Interviewer: The target is LYR motif-containing protein 2 from Zygoptera: MAGKITPTLSLKQFMMRKQVLGLYRSILRTIREVPGEKNKKELKDWVRADFRSNMHVIDENAVKVLLQHGKTFQEELRRSLSMSR

The starting antibody Fv, numbered sequentially along each chain, is: VH: EVKLLESGGGLVQPGGSLKLSCAASGFKDDLNLLNWVRQAPGKGLEWIGEIIPNINMKNYTPSLKDKFIISRDNAKNTLYLQMIKVRSEDTALYYCVRLGLKSMSLESWGQGTLVTVSA VL: QAVVTQESALTTSPGETVTLTCRSSTGGVPNAPNMNWVQEKPDHLFTGLIGGASNRLPGVPARFSGSLIGDKAALTITGAQTEDEAIYFCALIRLMGNVFGGGTKLTVL

Computed backbone of the complex, before any changes:
């Protein structure tokens, strides 16, 4: 059990965590464009809470669902910002 | 204190359309995530969609996004649900629900408005 | 795809302690953070009870408490009363869209 049967799975899990962290940071960057400091703070806090609630998910299919969910959130946020001009 | 009152429900024929309203009193400067949720007779709760009115950000249950349009009138503190080409399966009580983003909590529920789709 | 599951029905008696449970999953993998509890009284009247898994909302009687037990969210009613006969829904709060459980009908006899 120790180490020898998990190196590839650990690497895959590590790479998927990097994808999740990358998306999370990208969403926070998009939130910087939101008008109003209070709006920005509340959205950031909400996104952070969602990340914390999902940060320990390691199943590949579950992580893919969460990544698509986060990408959809970012797309809708970007759409709302482009329309608010 | 935020209070929510739905209206605009009633009898509608299959294929028809209907626009529901949710009047919010006590609407604050804080971000609010306003949701439409429905309950068909004898069934549980189904999330329809949401809007953050301050930034006009919307999201829908994927299977319902062609059937419903969420909009808002911030001057009137009113949220709308436009129903398009209704079917008998859309018969339900429709609720407006506020999620407080600071609390992460479904803090306020309206009393619901009944939509009945009948030939 | 998130799924939220609850007991379909529970029966208790006045004065008893009863615990309702709620389990969420994403892609079939359990996760239970940020669950809300909502009460439906007869007449289809909904009231929020618990937010953030354990925070009692204003005006909610102290006999209601929320907790996380293992991979489940739990609603405990300490000293159930006849007026607590209701349907209890849990809700997973997500970034895009909330997911409701099927509801637990609590009978108080």
């Amino acid at each position: 059990m120790a180490g020898k049967i998990t190196p590839t799975l650990s690497l895959k899990q590590f790479m998927m965590r990097k994808q999740v962290l990358g998306l999370y940071r990208s969403i926070l960057r998009t939130i910087r464009e939101v008008p109003g400091e209070k709006n920005k703070k509340e959205l950031k806090d909400w996104v952070r809470a969602d990340f914390r609630s999902n940060m320990h998910v390691i199943d590949e299919n579950a992580v893919k669902v969460l990544l698509q969910h986060g990408k959809t959130f970012q797309e809708e946020l970007r759409r709302s910002l482009s329309m608010s001009r | 204190e935020v209070k929510l009152l739905e209206s605009g429900g009633g009898l509608v024929q299959p294929g028809g359309s209907l626009k529901l309203s949710c009047a919010a009193s006590g609407f604050k400067d804080d971000l609010n995530l306003l949701n439409w949720v429905r309950q068909a007779p004898g069934k549980g709760l189904e999330w329809i969609g949401e809007i953050i009115p301050n930034i006009n950000m919307k999201n829908y249950t994927p299977s319902l996004k062609d059937k419903f349009i969420i909009s808002r009138d911030n001057a009137k503190n009113t949220l709308y649900l436009q129903m398009i080409k209704v079917r008998s399966e859309d018969t339900a009580l429709y609720y407006c629900v506020r999620l407080g983003l600071k609390s992460m909590s479904l803090e306020s529920w309206g009393q619901g408005t009944l939509v009945t789709v009948s030939a | 795809q998130a799924v939220v599951t609850q007991e379909s029905a529970l029966t208790t008696s006045p004065g008893e302690t009863v615990t309702l449970t709620c389990r969420s999953s994403t892609g079939g993998v359990p996760n239970a953070p940020n669950m809300n509890w909502v009460q439906e009284k007869p007449d289809h009247l909904f009231t929020g009870l618990i937010g953030g898994a354990s925070n009692r909302l204003p005006g909610v009687p102290a006999r209601f408490s929320g907790s996380l037990i293992g991979d489940k969210a739990a609603l405990t009613i300490t000293g159930a009363q006849t007026e607590d006969e209701a349907i209890y829904f849990c809700a997973l709060i997500r970034l895009m869209g909330n997911v409701f459980g099927g509801g637990t009908k609590l009978t108080v006899l």

Designer: None of these binders has been made or assayed, so every structure and every effect on binding is a prediction.

Interviewer: What happens with heavy-chain Leu33Phe and light-chain Leu95Asn together?

Designer: The mutant scores far below the starting design, which remains the incumbent. Heavy-chain Leu33 rests against target Trp46. Light-chain Leu95, in CDR-L3, lies against target Trp46, Val47, Asp50 and Phe73, with a backbone hydrogen bond to Asp50. The mutant cannot be placed reliably, so its contacts are unknown. A polar asparagine may suit that largely hydrophobic patch poorly.

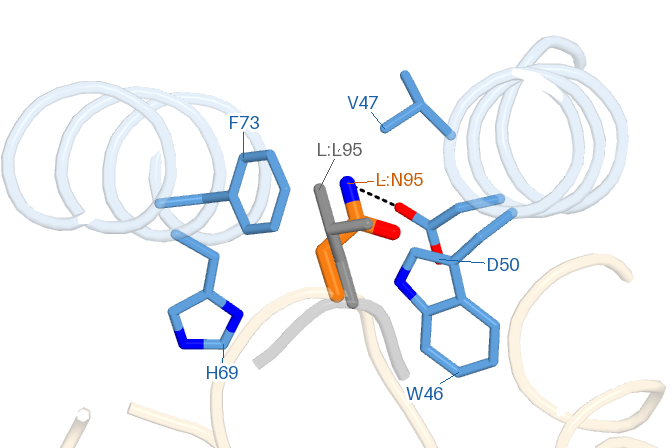
Light-chain Leu95Asn near Trp46, Val47, Asp50 and Phe73, with the old side chain gray, the new one orange and target residues blue. These views use one predicted model apiece and draw its polar contacts as dashes; the text follows the consensus of the predictions, so the two can differ.

Interviewer: And heavy-chain Ile55Leu with light-chain Leu95Arg?

Designer: That pair is predicted to be very harmful. Heavy-chain Ile55 only grazes target Val34, Leu43, Leu77 and Ser80, and leucine is a conservative replacement. I suspect the arginine, which brings a charge to the aromatic patch, but no trustworthy binding geometry emerges to check this.

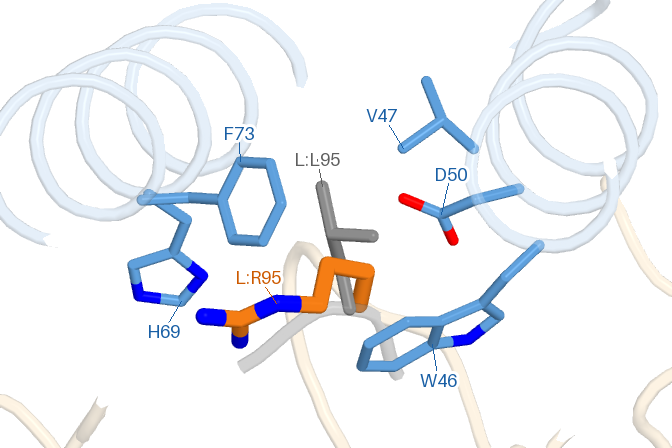
Light-chain Leu95Arg near target Trp46, Val47, Asp50 and Phe73.

Interviewer: How does heavy-chain Gly100Val fare?

Designer: It is predicted to be harmless, with no gain, so the incumbent stays. Neither residue at this CDR-H3 position makes a lasting target contact. Light-chain Pro33 loses its packing against target Ser53, apparently at little cost.

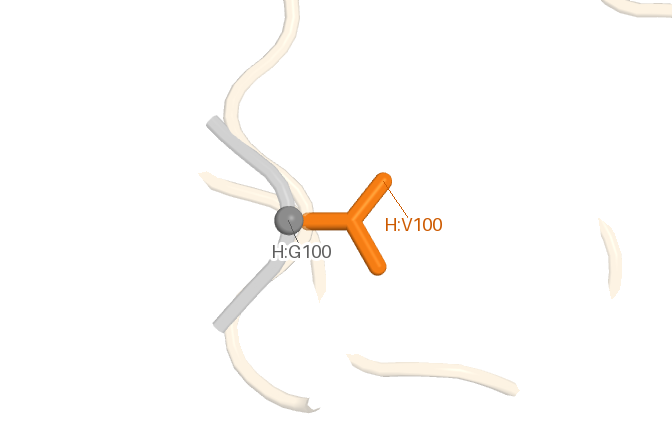
Heavy-chain Gly100Val, with no target residue close enough to draw.

Interviewer: What about heavy-chain Pro53Leu?

Designer: It is predicted to boost binding, and the mutant becomes the incumbent. The contacts don't explain why, since neither residue consistently touches the target. Removing proline's backbone constraint might let CDR-H2 settle differently.

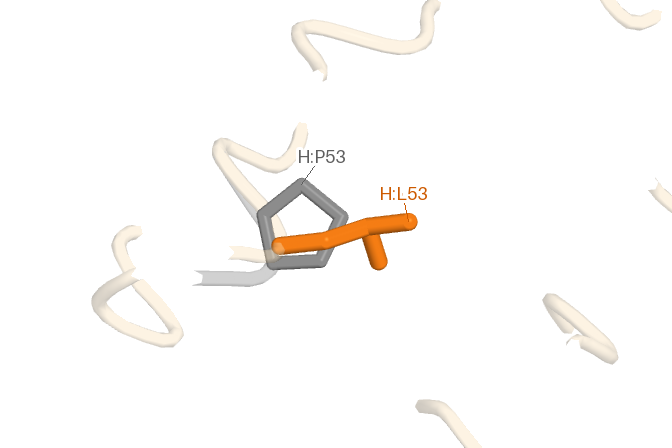
Heavy-chain Pro53Leu, with no target residue within drawing range.

Interviewer: What do heavy-chain Ile55Arg and light-chain Leu95Gly do?

Designer: They are predicted to diminish binding sharply. In the incumbent, the backbone of heavy-chain Ile55 hydrogen-bonds to target Ser80, and light-chain Leu95 still covers the patch around target Trp46 and Phe73. Glycine has no side chain to cover it with, and the mutant's placement is again uncertain. Asparagine, arginine and glycine all accompany large drops, suggesting that this leucine matters, though it is never changed alone.

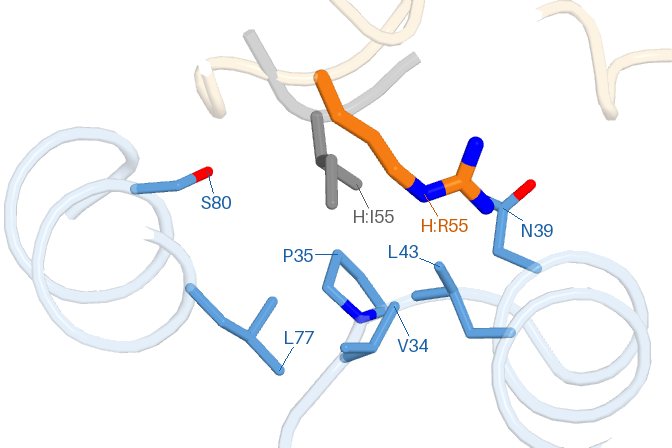
Heavy-chain Ile55Arg, laid onto the earlier design's pose, near target Val34, Asn39, Leu43, Leu77 and Ser80.

Interviewer: Suppose the heavy chain takes Asp29Lys and Ile55Lys.

Designer: The mutant scores below the incumbent. Heavy-chain Asp29 brushes target Lys38 and Asn39, and Ile55 has its bond to target Ser80, but neither lysine holds a contact. The binder shifts, so heavy-chain Met57 leaves Ser80 while CDR-H3 gains contacts with target Glu42, Trp46 and Ala49. Repulsion from Lys38 or the loss of a hydrophobic side chain could be responsible.

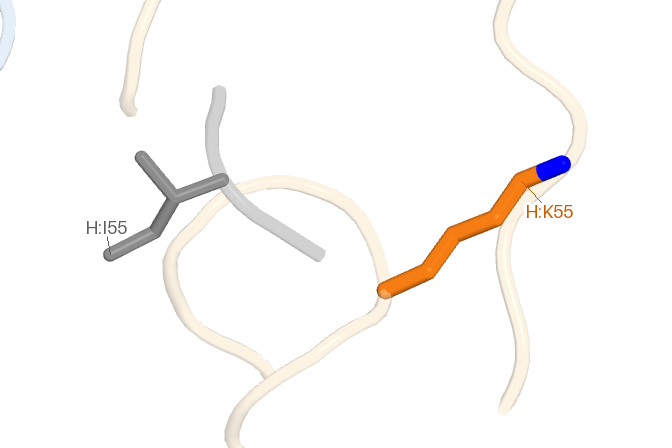
Heavy-chain Ile55Lys, with the old binder laid onto the new pose and no target residue near enough to draw.

Interviewer: What is the effect of light-chain Pro33Ser?

Designer: It scores level with the incumbent and is not kept. The proline, in CDR-L1, sits against target Ser53, whereas serine only skims it. That contact seems to contribute little.

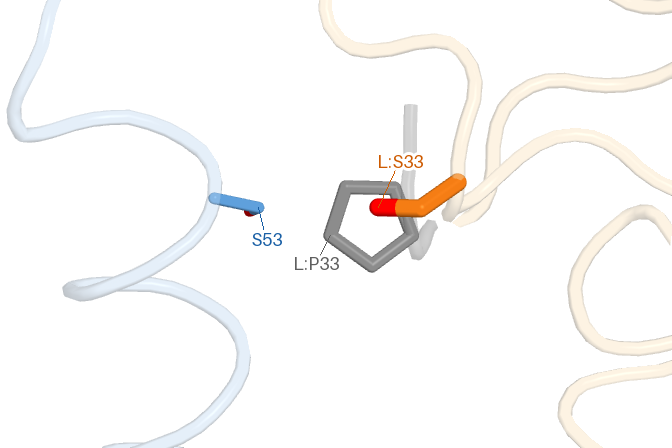
Light-chain Pro33Ser beside target Ser53.

Interviewer: How about heavy-chain Asn54Gly with light-chain Arg94Phe?

Designer: The pair is predicted to be helpful, and both are carried forward. Light-chain Arg94 makes only glancing contact with target Trp46, Asp50 and His69. Phenylalanine settles against target Val65, Leu66 and His69, a mostly nonpolar helical surface that plausibly suits a ring. Heavy-chain position 54 just brushes target Asn39 either way. Elsewhere, heavy-chain Ile55 reaches target Leu43 and heavy-chain Asp30 gains a backbone hydrogen bond to target Glu42, while light-chain Met96 loses some packing. Neither substitution can take sole credit.

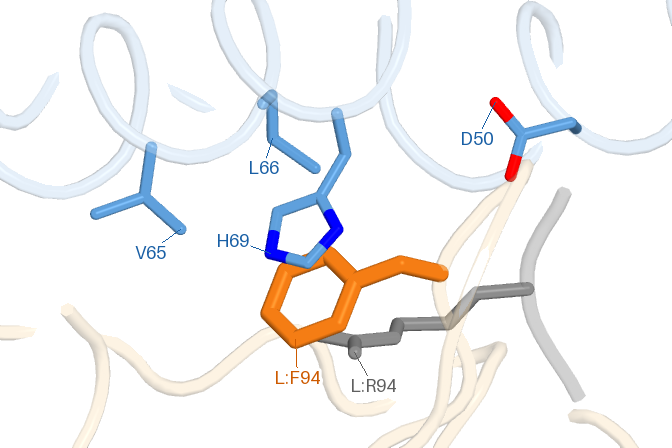
Light-chain Arg94Phe near target Asp50, Val65, Leu66 and His69.

Interviewer: What comes of light-chain Asn34Glu?

Designer: It is predicted to be harmful. The asparagine hydrogen-bonds to target Asp50 and Ser53. Glutamate loses those bonds and puts a negative charge beside Asp50, a likely source of repulsion.

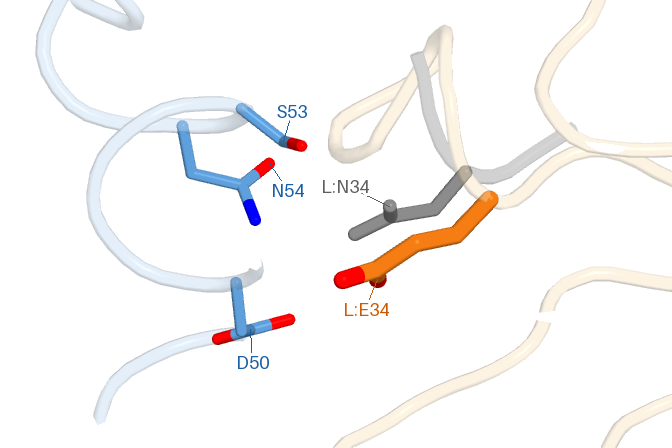
Light-chain Asn34Glu near target Asp50, Ser53 and Asn54.

Interviewer: Take heavy-chain Gly54Pro and Leu101Phe, plus light-chain Phe94Trp.

Designer: This mutant scores far below the incumbent. Heavy-chain Pro54 grazes target Asn39 as glycine does, and heavy-chain Phe101 extends from target Trp46 to Glu42 and Leu43. Light-chain Trp94 keeps target Leu66 and His69 but loses Val65, and heavy-chain Asp30 loses its backbone bond to Glu42. Larger rings or a stiffer loop may strain the fit, but the contacts single out no cause.

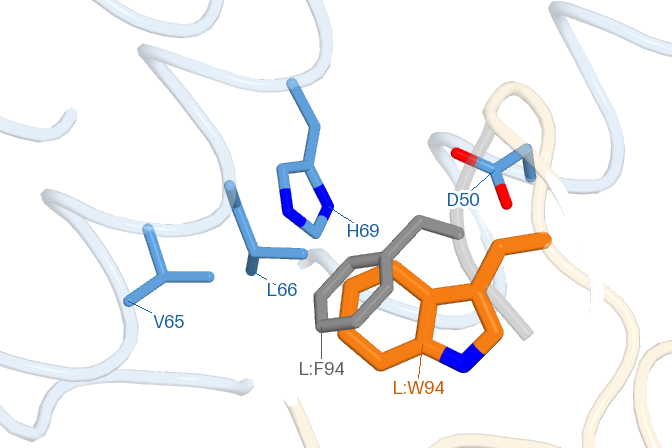
Light-chain Phe94Trp near target Asp50, Val65, Leu66 and His69.

Interviewer: What does heavy-chain Leu31Ser do?

Designer: It is predicted to diminish binding. This CDR-H1 leucine nestles against target Asn39, Glu42 and Leu43, with a backbone hydrogen bond to Glu42. Serine still touches and hydrogen-bonds to Glu42 but gives up Asn39 and Leu43. Neighbouring heavy-chain Asp30 also loses its packing with target Lys38 and its bond to Glu42. Leucine's nonpolar shape probably helps seat the loop.

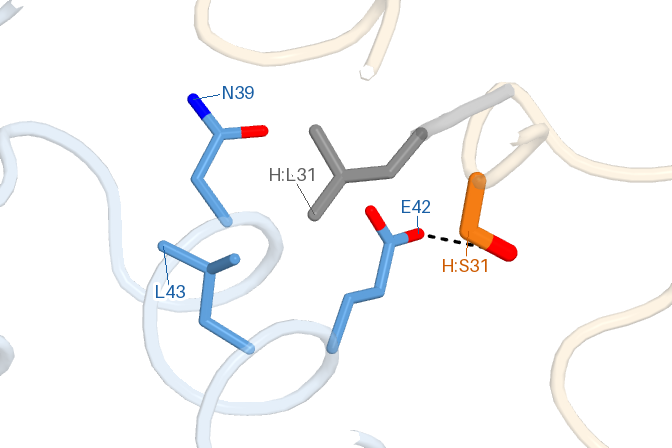
Heavy-chain Leu31Ser near target Asn39, Glu42 and Leu43.

Interviewer: And heavy-chain Leu31Phe with light-chain Asn34Asp?

Designer: Together they are predicted to be severely harmful. Phenylalanine keeps target Glu42 and Leu43 but loses Asn39 and the backbone bond, and heavy-chain Asp30 suffers as it does with serine. Light-chain Asp34 keeps the hydrogen bond to target Ser53 but, like glutamate, sets an acid next to target Asp50. Both may contribute.

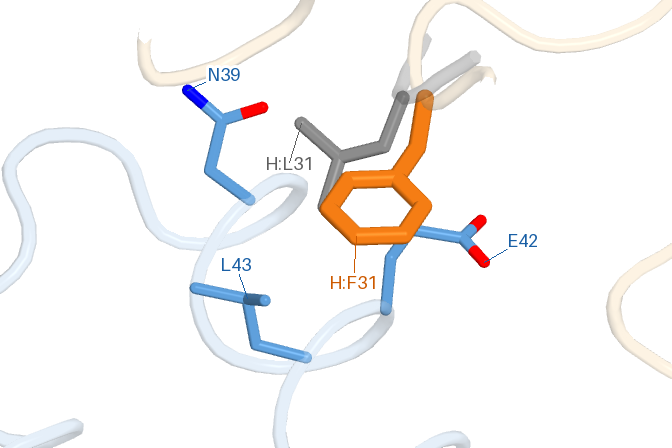
Heavy-chain Leu31Phe near target Asn39, Glu42 and Leu43.

Interviewer: How does light-chain Pro33Ser fare in the present incumbent?

Designer: Again it is predicted to be harmless, and the proline stays. This time serine sits against target Ser53 just as proline does, so either small side chain appears adequate.

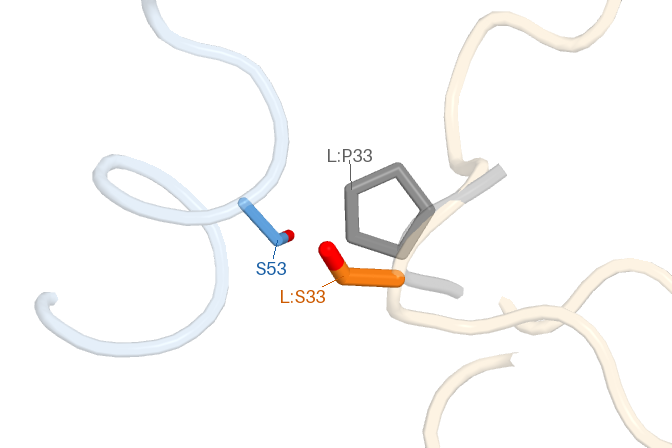
Light-chain Pro33Ser next to target Ser53.

Interviewer: What about light-chain Met96Val?

Designer: The mutant scores above the incumbent and replaces it. Methionine touches target Phe73 and Glu76, with a backbone hydrogen bond to target His69. Valine keeps that bond and Phe73, and trades Glu76 for Thr72, while heavy-chain Asn59 picks up Glu76. A compact, branched side chain may fit this helix face more snugly.

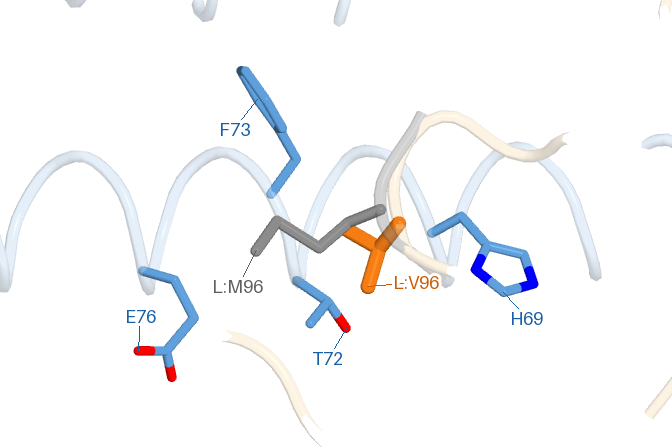
Light-chain Met96Val near target His69, Thr72, Phe73 and Glu76.

Interviewer: What happens with heavy-chain Leu31Ala and Leu33Ile?

Designer: They are predicted to diminish binding. Isoleucine keeps the contact with target Trp46. Alanine retains target Glu42, including the backbone bond, but loses Asn39 and Leu43, much as serine does, making it the likelier cause. A new salt bridge from heavy-chain Lys65 to target Glu76 does not make up the difference.

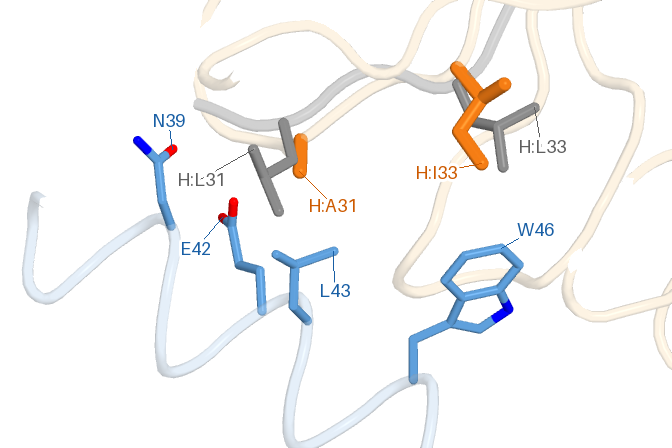
Heavy-chain Leu31Ala and Leu33Ile near target Asn39, Glu42, Leu43 and Trp46.

Interviewer: Consider heavy-chain Asp30Glu, Leu33Phe and Ile52Leu.

Designer: The mutant scores about even with the incumbent, which stays. Heavy-chain Asp30 lies against target Lys38 and bonds to Glu42. Glutamate only brushes them, though heavy-chain Asp29 gains a backbone bond to Lys38. Position 52 remains marginal, with leucine grazing target Leu43. Phenylalanine keeps target Trp46, and its tolerance here points further toward light-chain Leu95Asn as the cause of the earlier drop.

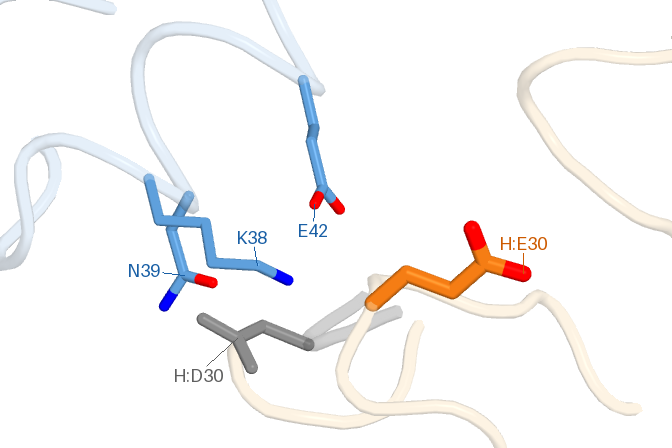
Heavy-chain Asp30Glu near target Lys38, Asn39 and Glu42.

Interviewer: What about heavy-chain Ile52Tyr and Met104Arg with light-chain Ala32Asp?

Designer: They are predicted to boost binding, and all three are kept. Where heavy-chain Ile52 skims target Leu43 and Trp46, tyrosine presses against both, reaches Phe73 and hydrogen-bonds to Trp46. Heavy-chain Met104 touches target Ala49 and Asp50, whereas arginine lies along Trp46 and forms a salt bridge with Asp50. Light-chain position 32 has no lasting contact either way. Heavy-chain Asp30 gains a salt bridge to target Lys38, while heavy-chain Leu33 loses Trp46 and light-chain Leu95 loses target Val47. Better filling and charge pairing are plausible explanations, but their shares cannot be separated.

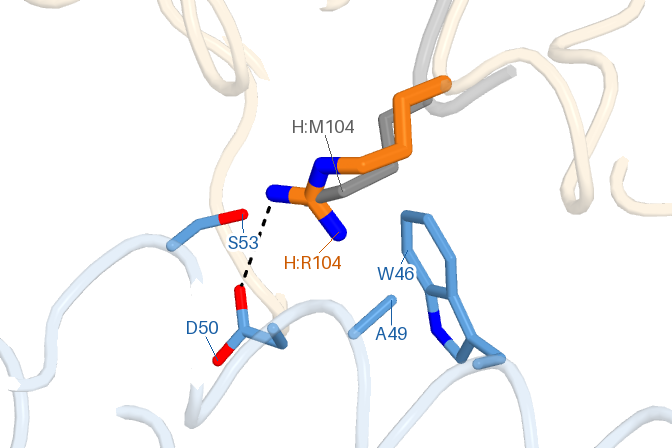
Heavy-chain Met104Arg near target Trp46, Ala49, Asp50 and Ser53.

Interviewer: Which design is best overall?

Designer: That last mutant, which scores far above the start and has a confidently predicted interface. It carries heavy-chain Ile52Tyr, Pro53Leu, Asn54Gly and Met104Arg, and light-chain Ala32Asp, Arg94Phe and Met96Val.

Its sequence is: VH: EVKLLESGGGLVQPGGSLKLSCAASGFKDDLNLLNWVRQAPGKGLEWIGEIYLGINMKNYTPSLKDKFIISRDNAKNTLYLQMIKVRSEDTALYYCVRLGLKSRSLESWGQGTLVTVSA VL: QAVVTQESALTTSPGETVTLTCRSSTGGVPNDPNMNWVQEKPDHLFTGLIGGASNRLPGVPARFSGSLIGDKAALTITGAQTEDEAIYFCALIFLVGNVFGGGTKLTVL

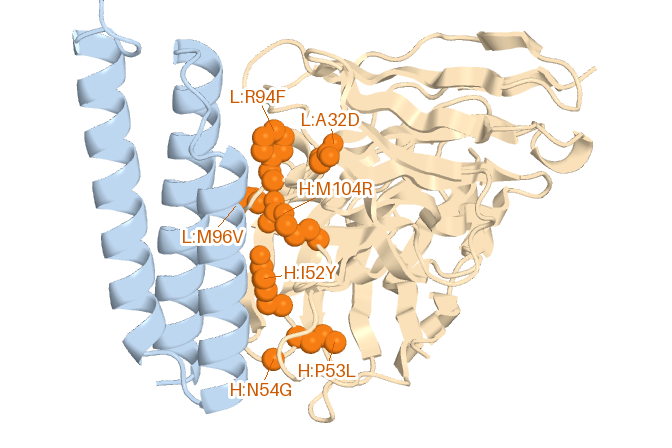
The final complex, with the target pale blue, the binder pale orange and side chains that differ from the start as orange spheres.

Interviewer: So what does this target want from a binder?

Designer: The predictions favor nonpolar cover for its helical face around Leu43, Trp46 and Phe73. Light-chain Leu95 appears central, joined by heavy-chain Tyr52, Met57, Leu99 and Leu101. They favor leucine at heavy-chain 31 against target Glu42 and Leu43, phenylalanine at light-chain 94 against target Leu66 and His69, and compact valine at light-chain 96 against target Thr72 and Phe73.

Among polar contacts, they favor heavy-chain Arg104 opposite target Asp50, heavy-chain Asp30 opposite target Lys38, and a neutral hydrogen-bonding residue at light-chain 34. The support for Tyr52, Arg104 and Phe94 comes only from combined substitutions.

They disfavor acids at light-chain 34 and shrinking heavy-chain Leu31. Less certainly, they argue against polar residues or glycine at light-chain 95, positive charges at heavy-chain 55, and larger rings at heavy-chain 31 and 101 or light-chain 94.